The starting design is a 78-residue minibinder whose target is a winged helix-turn-helix transcriptional regulator from Methanobrevibacter sp. Its second and third helices, and the loop between them, lie against the target's strands and neighbouring helices and loops. All structures and binding effects here come from prediction rather than measurement.

Target: MVNPKELFEECPVAMGVELIKRKWLLLIVRDIYSGKTHFNEFKKENPGITNRVLSNCLKDMEEKGLIVKITSGKNQFDTEYHLTERGEKLNHVLYALGSYMAETDPYFDKFDEKQRAEIKSYLKNKYDIKVDF

Starting binder: DLFDEVARKLKDPRLKQAFRIARNRLRRGKKTKSSRKLLRFVFRVAIEELRRNGNPGLARRLRRAVRRILRRLRRRRQ

Q: In the binder, alanine 18 rests on target Val68 and Ile70, isoleucine 21 on Thr84, and arginine 44 pairs with Asp78. What follows from changing alanine 18 to glutamate, isoleucine 21 to tryptophan and arginine 44 to asparagine?

A: The variant comes out far behind in the prediction, with no reliable placement. A charge against hydrophobic residues, added bulk or a lost salt bridge could each be responsible.

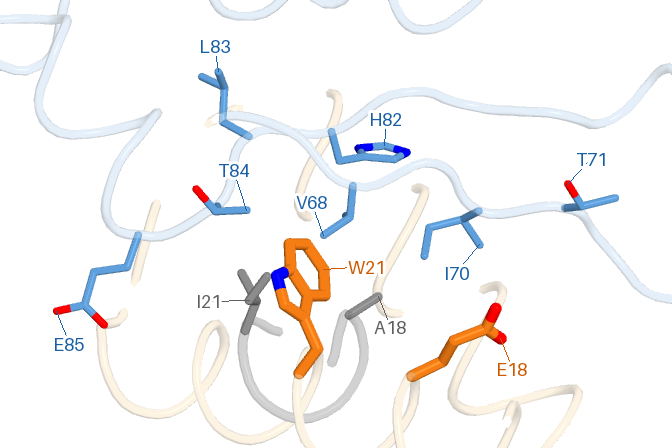
Isoleucine 21 to tryptophan and alanine 18 to glutamate near target Val68, Ile70 and Thr84, with old side chains gray, new ones orange and target residues blue. Throughout, dashed lines are the polar contacts of just the one model drawn; a bond that most other predictions lack is treated as absent in the text.

Q: What about alanine 18 to glutamate with lysine 33 to arginine and serine 34 to aspartate? Lys33 touches target Ser34 and Gly35; the binder's Ser34 touches target Tyr33.

A: This also falls far behind, without a dependable pose. Glu18, common to both variants, may suit the hydrophobic patch poorly, though it is never tested alone.

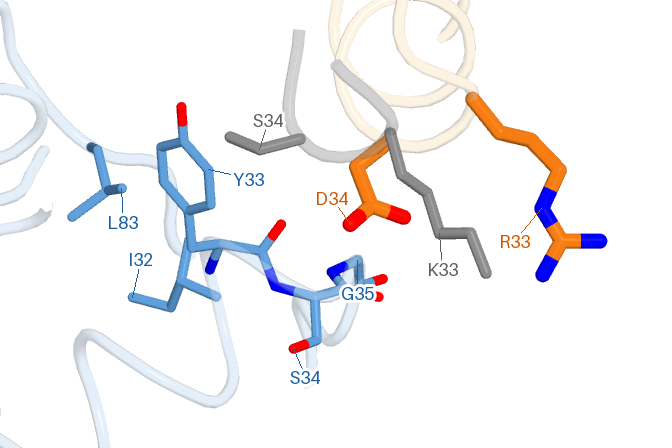
Serine 34 to aspartate and lysine 33 to arginine, overlaid on the earlier pose near target Tyr33 and Gly35.

Q: How do glutamine 17 to leucine and serine 34 to alanine fare? Gln17 grazes target Val68 and Thr84, while the serine meets Tyr33.

A: The prediction puts them about level with the start. Leu17 only brushes target Val68, and Ala34 settles against Ile32, suggesting that the serine's hydroxyl is dispensable.

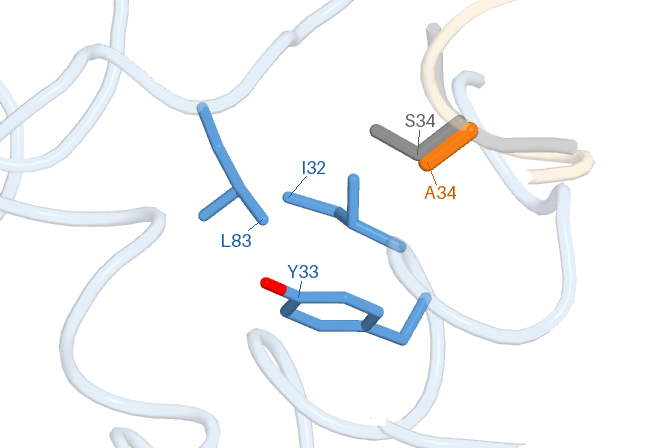
Serine 34 to alanine near target Ile32 and Tyr33.

Q: Phe41 lies on target Ile70, Asp78 and Glu80, Val42 skims Ile70, and Arg52 skims Gly73. What comes of phenylalanine 41 to arginine, valine 42 to phenylalanine and arginine 52 to histidine?

A: They land far behind, and no convincing complex is predicted. Losing the ring at 41 or crowding position 42 might disrupt the fit.

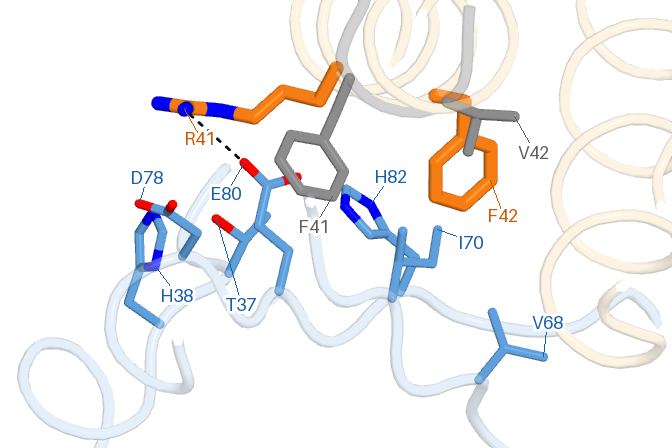
Phenylalanine 41 to arginine and valine 42 to phenylalanine near target Ile70, Asp78 and Glu80.

Q: And arginine 14 to lysine with leucine 15 to lysine, where Arg14 pairs with target Glu62 and Leu15 brushes Ile70?

A: The predicted result is roughly a tie. Lys14 keeps the salt bridge, Lys15 grazes target Thr71 and Gly73, and binder Arg25 adds packing on Glu88. Preserving the charge at 14 seems sufficient here.

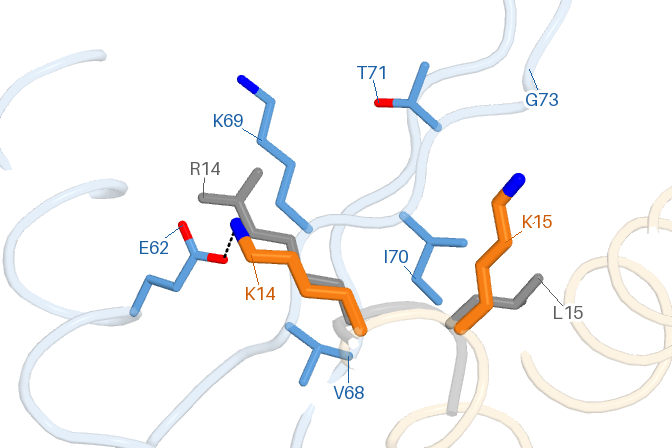
Arginine 14 to lysine and leucine 15 to lysine near target Glu62, Ile70 and Thr71.

Q: Lys31 has no lasting target contact, and Arg44 pairs with target Asp78. What happens with lysine 31 to asparagine and arginine 44 to lysine?

A: This variant comes out ahead in the prediction, and both changes carry forward. Lys44 keeps the salt bridge and Asn31 stays clear of the target, so the contacts leave the gain unexplained.

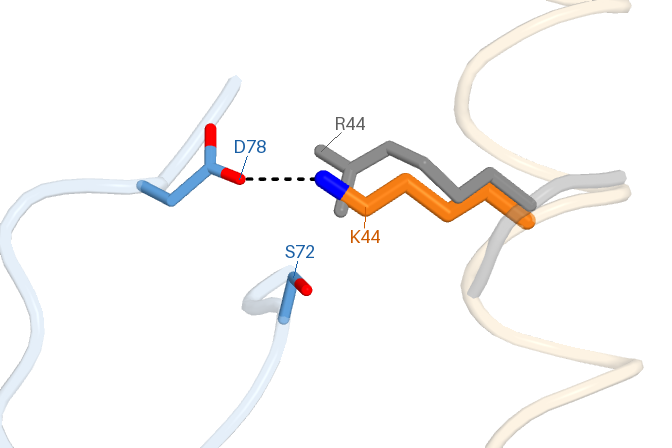
Arginine 44 to lysine near target Ser72 and Asp78.

Q: What do alanine 18 to glycine, lysine 33 to valine and phenylalanine 41 to histidine do? Ala18 touches target Val68 and Ile70, Lys33 touches Gly35, and Phe41 covers Ile70, Ser72, Asp78 and Glu80.

A: They move ahead in the prediction, giving a new best design so far. His41 keeps most of the packing and hydrogen-bonds to target Ile70's backbone. Val33 still meets Gly35, Gly18 barely reaches Ile70, and binder Gln17 now rests on Val68. A polar ring may suit this partly acidic strand surface, but the three changes share the credit.

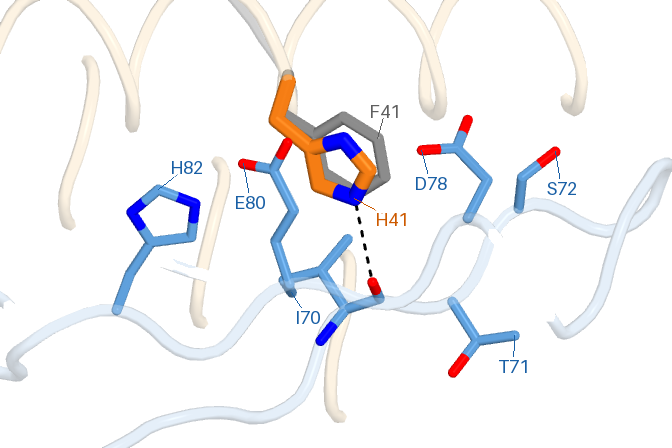
Phenylalanine 41 to histidine near target Ile70, Asp78 and Glu80.

Q: Of Ala22, Asn24 and Ala46, only Asn24 steadily contacts the target, hydrogen-bonding to Glu85. How do alanine 22 to methionine, asparagine 24 to arginine and alanine 46 to serine compare?

A: They finish about even with the best design so far. Arg24 forms a salt bridge with target Glu85, while binder Arg28 loses its own with Glu88, perhaps cancelling any benefit. Met22 and Ser46 remain off the interface.

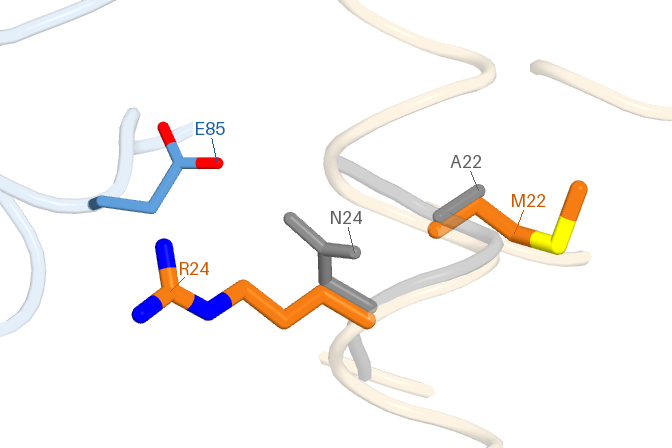
Asparagine 24 to arginine and alanine 22 to methionine, with target Glu85.

Q: Suppose asparagine 24 to arginine, at that same hydrogen bond, comes with arginine 76 to alanine and arginine 77 to alanine, both away from the target?

A: Again the prediction hardly moves. Arg24 pairs with target Glu85 and the alanines make no steady contact. Either a hydrogen bond or a salt bridge apparently serves here.

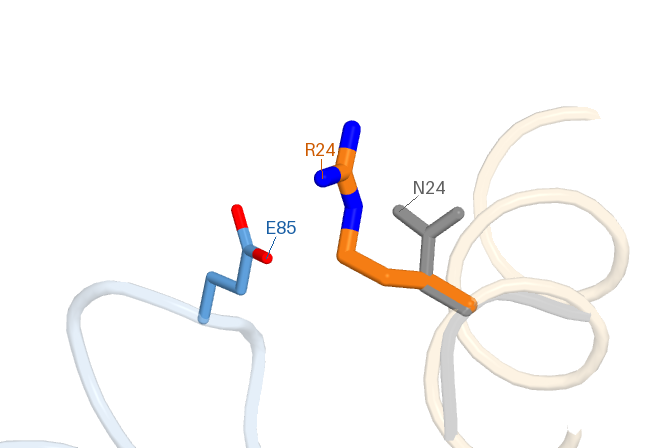
Asparagine 24 to arginine beside target Glu85.

Q: Arg14 now touches target Val68 and Lys69 besides pairing with Glu62, Leu15 skims Ile70, and Leu38 rests on His82. What about arginine 14 to lysine, leucine 15 to isoleucine and leucine 38 to alanine?

A: The variant comes out behind in the prediction. Lys14 retains only the salt bridge, Ile15 still skims target Ile70, and Ala38 still reaches His82. Since Lys14 is tolerated earlier, the smaller side chain at 38 is a suspect, though reduced packing at 14 may contribute.

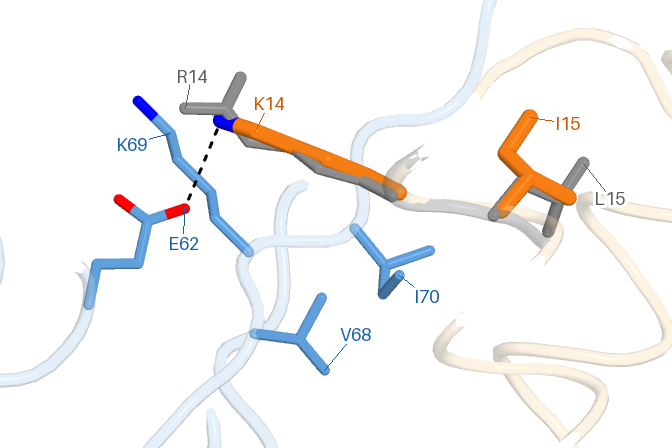
Arginine 14 to lysine and leucine 15 to isoleucine near target Glu62, Val68 and Ile70.

Q: What follows from arginine 25 to asparagine, lysine 37 to glutamine and histidine 41 to asparagine? Arg25 bonds to target Leu83's backbone and Glu88, Lys37 to Gly35's backbone while touching Thr37, and His41 to Ile70's backbone.

A: The prediction places this behind. Asn25 scarcely reaches target Glu88, Gln37 keeps the lysine's contacts, and Asn41 bonds to His82 instead. Binder Arg40 gains a salt bridge with target Glu80, but Arg14 approaches the like-charged Lys69. The weakened hold at 25 is a plausible cost.

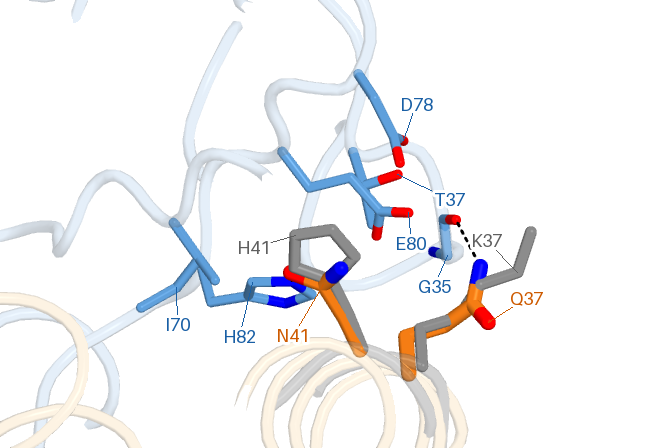
Histidine 41 to asparagine and lysine 37 to glutamine near target Gly35, Ile70 and His82.

Q: With Gln17 on target Val68, and Arg25 and His41 bonded as before, how do glutamine 17 to histidine, arginine 25 to histidine and histidine 41 to phenylalanine fare?

A: They come out about level. His17 shifts to target Thr84, His25 hydrogen-bonds to Glu88, and Phe41 packs much as the histidine does. Both backbone bonds disappear, as does binder Lys30's salt bridge with Glu88, so none of these appears essential.

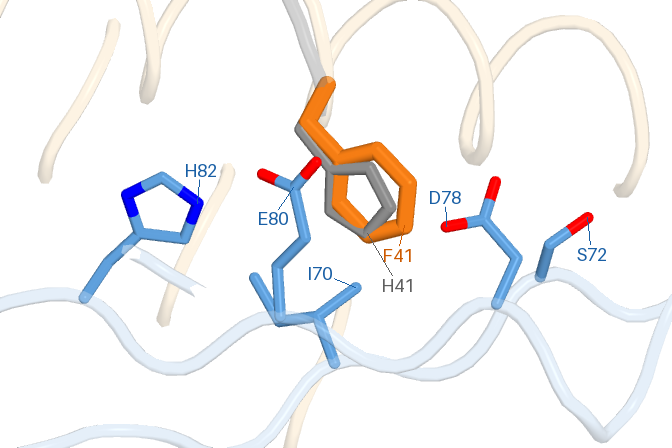
Histidine 41 to phenylalanine near target Ile70, Asp78 and Glu80.

Q: Leu15 brushes target Ile70, Ile21 sits on Thr84, and Val33 on Gly35. What comes of leucine 15 to glutamate, isoleucine 21 to leucine and valine 33 to isoleucine?

A: The variant drops behind in the prediction. Leu21 adds contact with target Glu85, but Glu15 loses touch, Ile33 only grazes the loop, and binder Lys37 leaves Thr37. Looser packing along that loop may contribute.

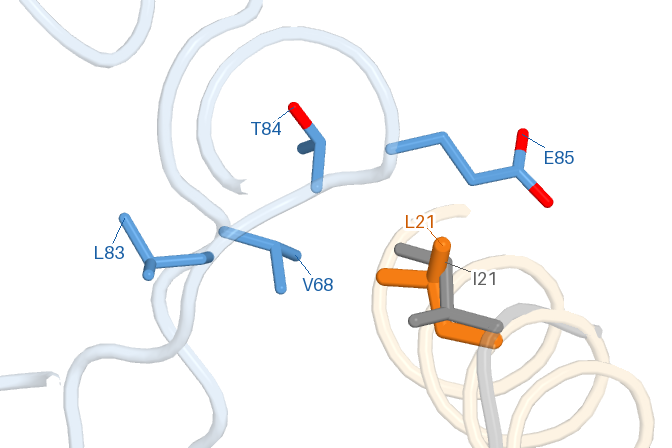
Isoleucine 21 to leucine near target Thr84 and Glu85.

Q: And isoleucine 21 to leucine with valine 45 to histidine and arginine 52 to alanine? The originals touch target Thr84, Ile70 with Ser72, and (lightly) Gly73, respectively.

A: This trails far behind. Leu21 spreads over target Val68, Thr84 and Glu85, His45 trades Ile70 for a hydrogen bond to Asp78, and Ala52 loses contact. The new bond may be a poor substitute for valine's hydrophobic fit.

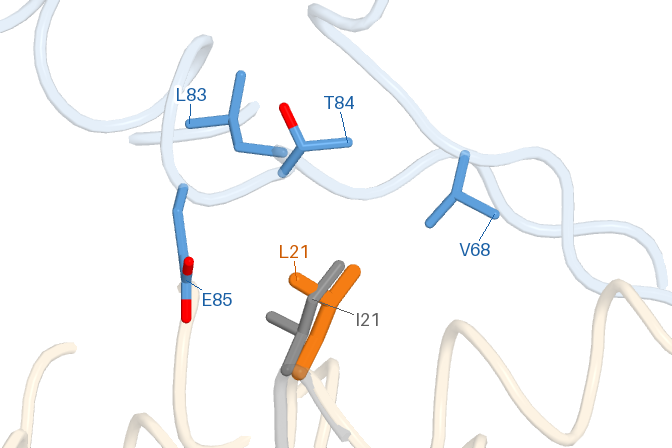
Isoleucine 21 to leucine near target Val68, Thr84 and Glu85.

Q: What happens with isoleucine 21 to tryptophan and asparagine 24 to threonine, replacing residues that meet target Thr84 and Glu85?

A: The pair comes out far behind in the prediction. Trp21 bonds to target Leu83's backbone and touches Thr84, Glu85 and Glu88, yet Thr24 loses contact and binder Ser34 leaves Tyr33. The large ring may shift the binder despite making more contacts.

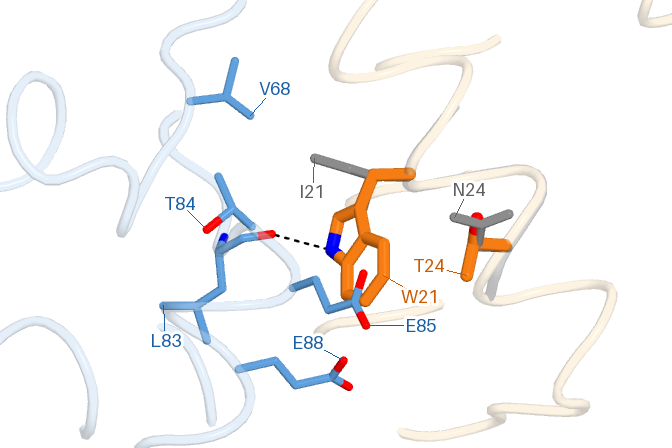
Isoleucine 21 to tryptophan and asparagine 24 to threonine near target Leu83, Thr84 and Glu85.

Q: Arg14 pairs with target Glu62, Leu15 grazes Ile70, and Glu48 bonds to Ser72 and touches Lys74. How do arginine 14 to tyrosine, leucine 15 to alanine and glutamate 48 to glutamine compare?

A: They end up far behind. Tyr14 touches only target Lys69, Ala15 loses contact, and Gln48 keeps Ser72 but leaves Lys74. Losing the Glu62 salt bridge, which lysine preserves, is a likely contributor.

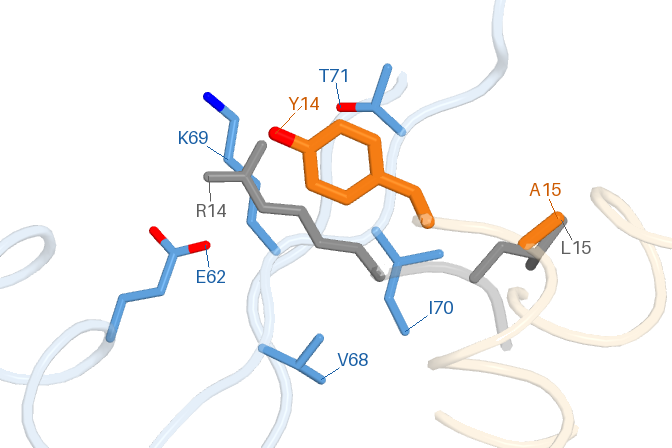
Arginine 14 to tyrosine and leucine 15 to alanine near target Glu62, Lys69 and Ile70.

The best design overall carries alanine 18 to glycine, lysine 31 to asparagine, lysine 33 to valine, phenylalanine 41 to histidine and arginine 44 to lysine. It comes out far ahead of the start in the prediction, with a confidently modelled interface.

Final binder: DLFDEVARKLKDPRLKQGFRIARNRLRRGKNTVSSRKLLRHVFKVAIEELRRNGNPGLARRLRRAVRRILRRLRRRRQ

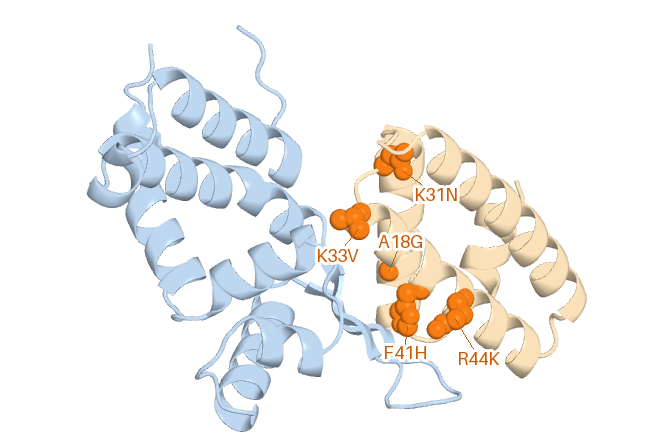
The final complex, with the target pale blue, the binder pale orange and side chains that differ from the start as orange spheres.

The predictions favor positive binder residues facing the target's acids: position 14 at Glu62, 44 at Asp78, and 28 and 30 around Glu88. Positions 24 and 25 suit polar side chains that reach target Glu85 and Glu88. Along the target's strands, they favor a tiny residue at 18, a histidine or phenylalanine ring at 41, and hydrophobic packing from Ile21, Leu38 and Val45.

Because changes come in groups, the cautions are inferences. The predictions argue against glutamate at 18, leucine or tryptophan at 21, histidine at 45, and giving up the charge at 14. Extra contacts alone do not ensure better predicted binding.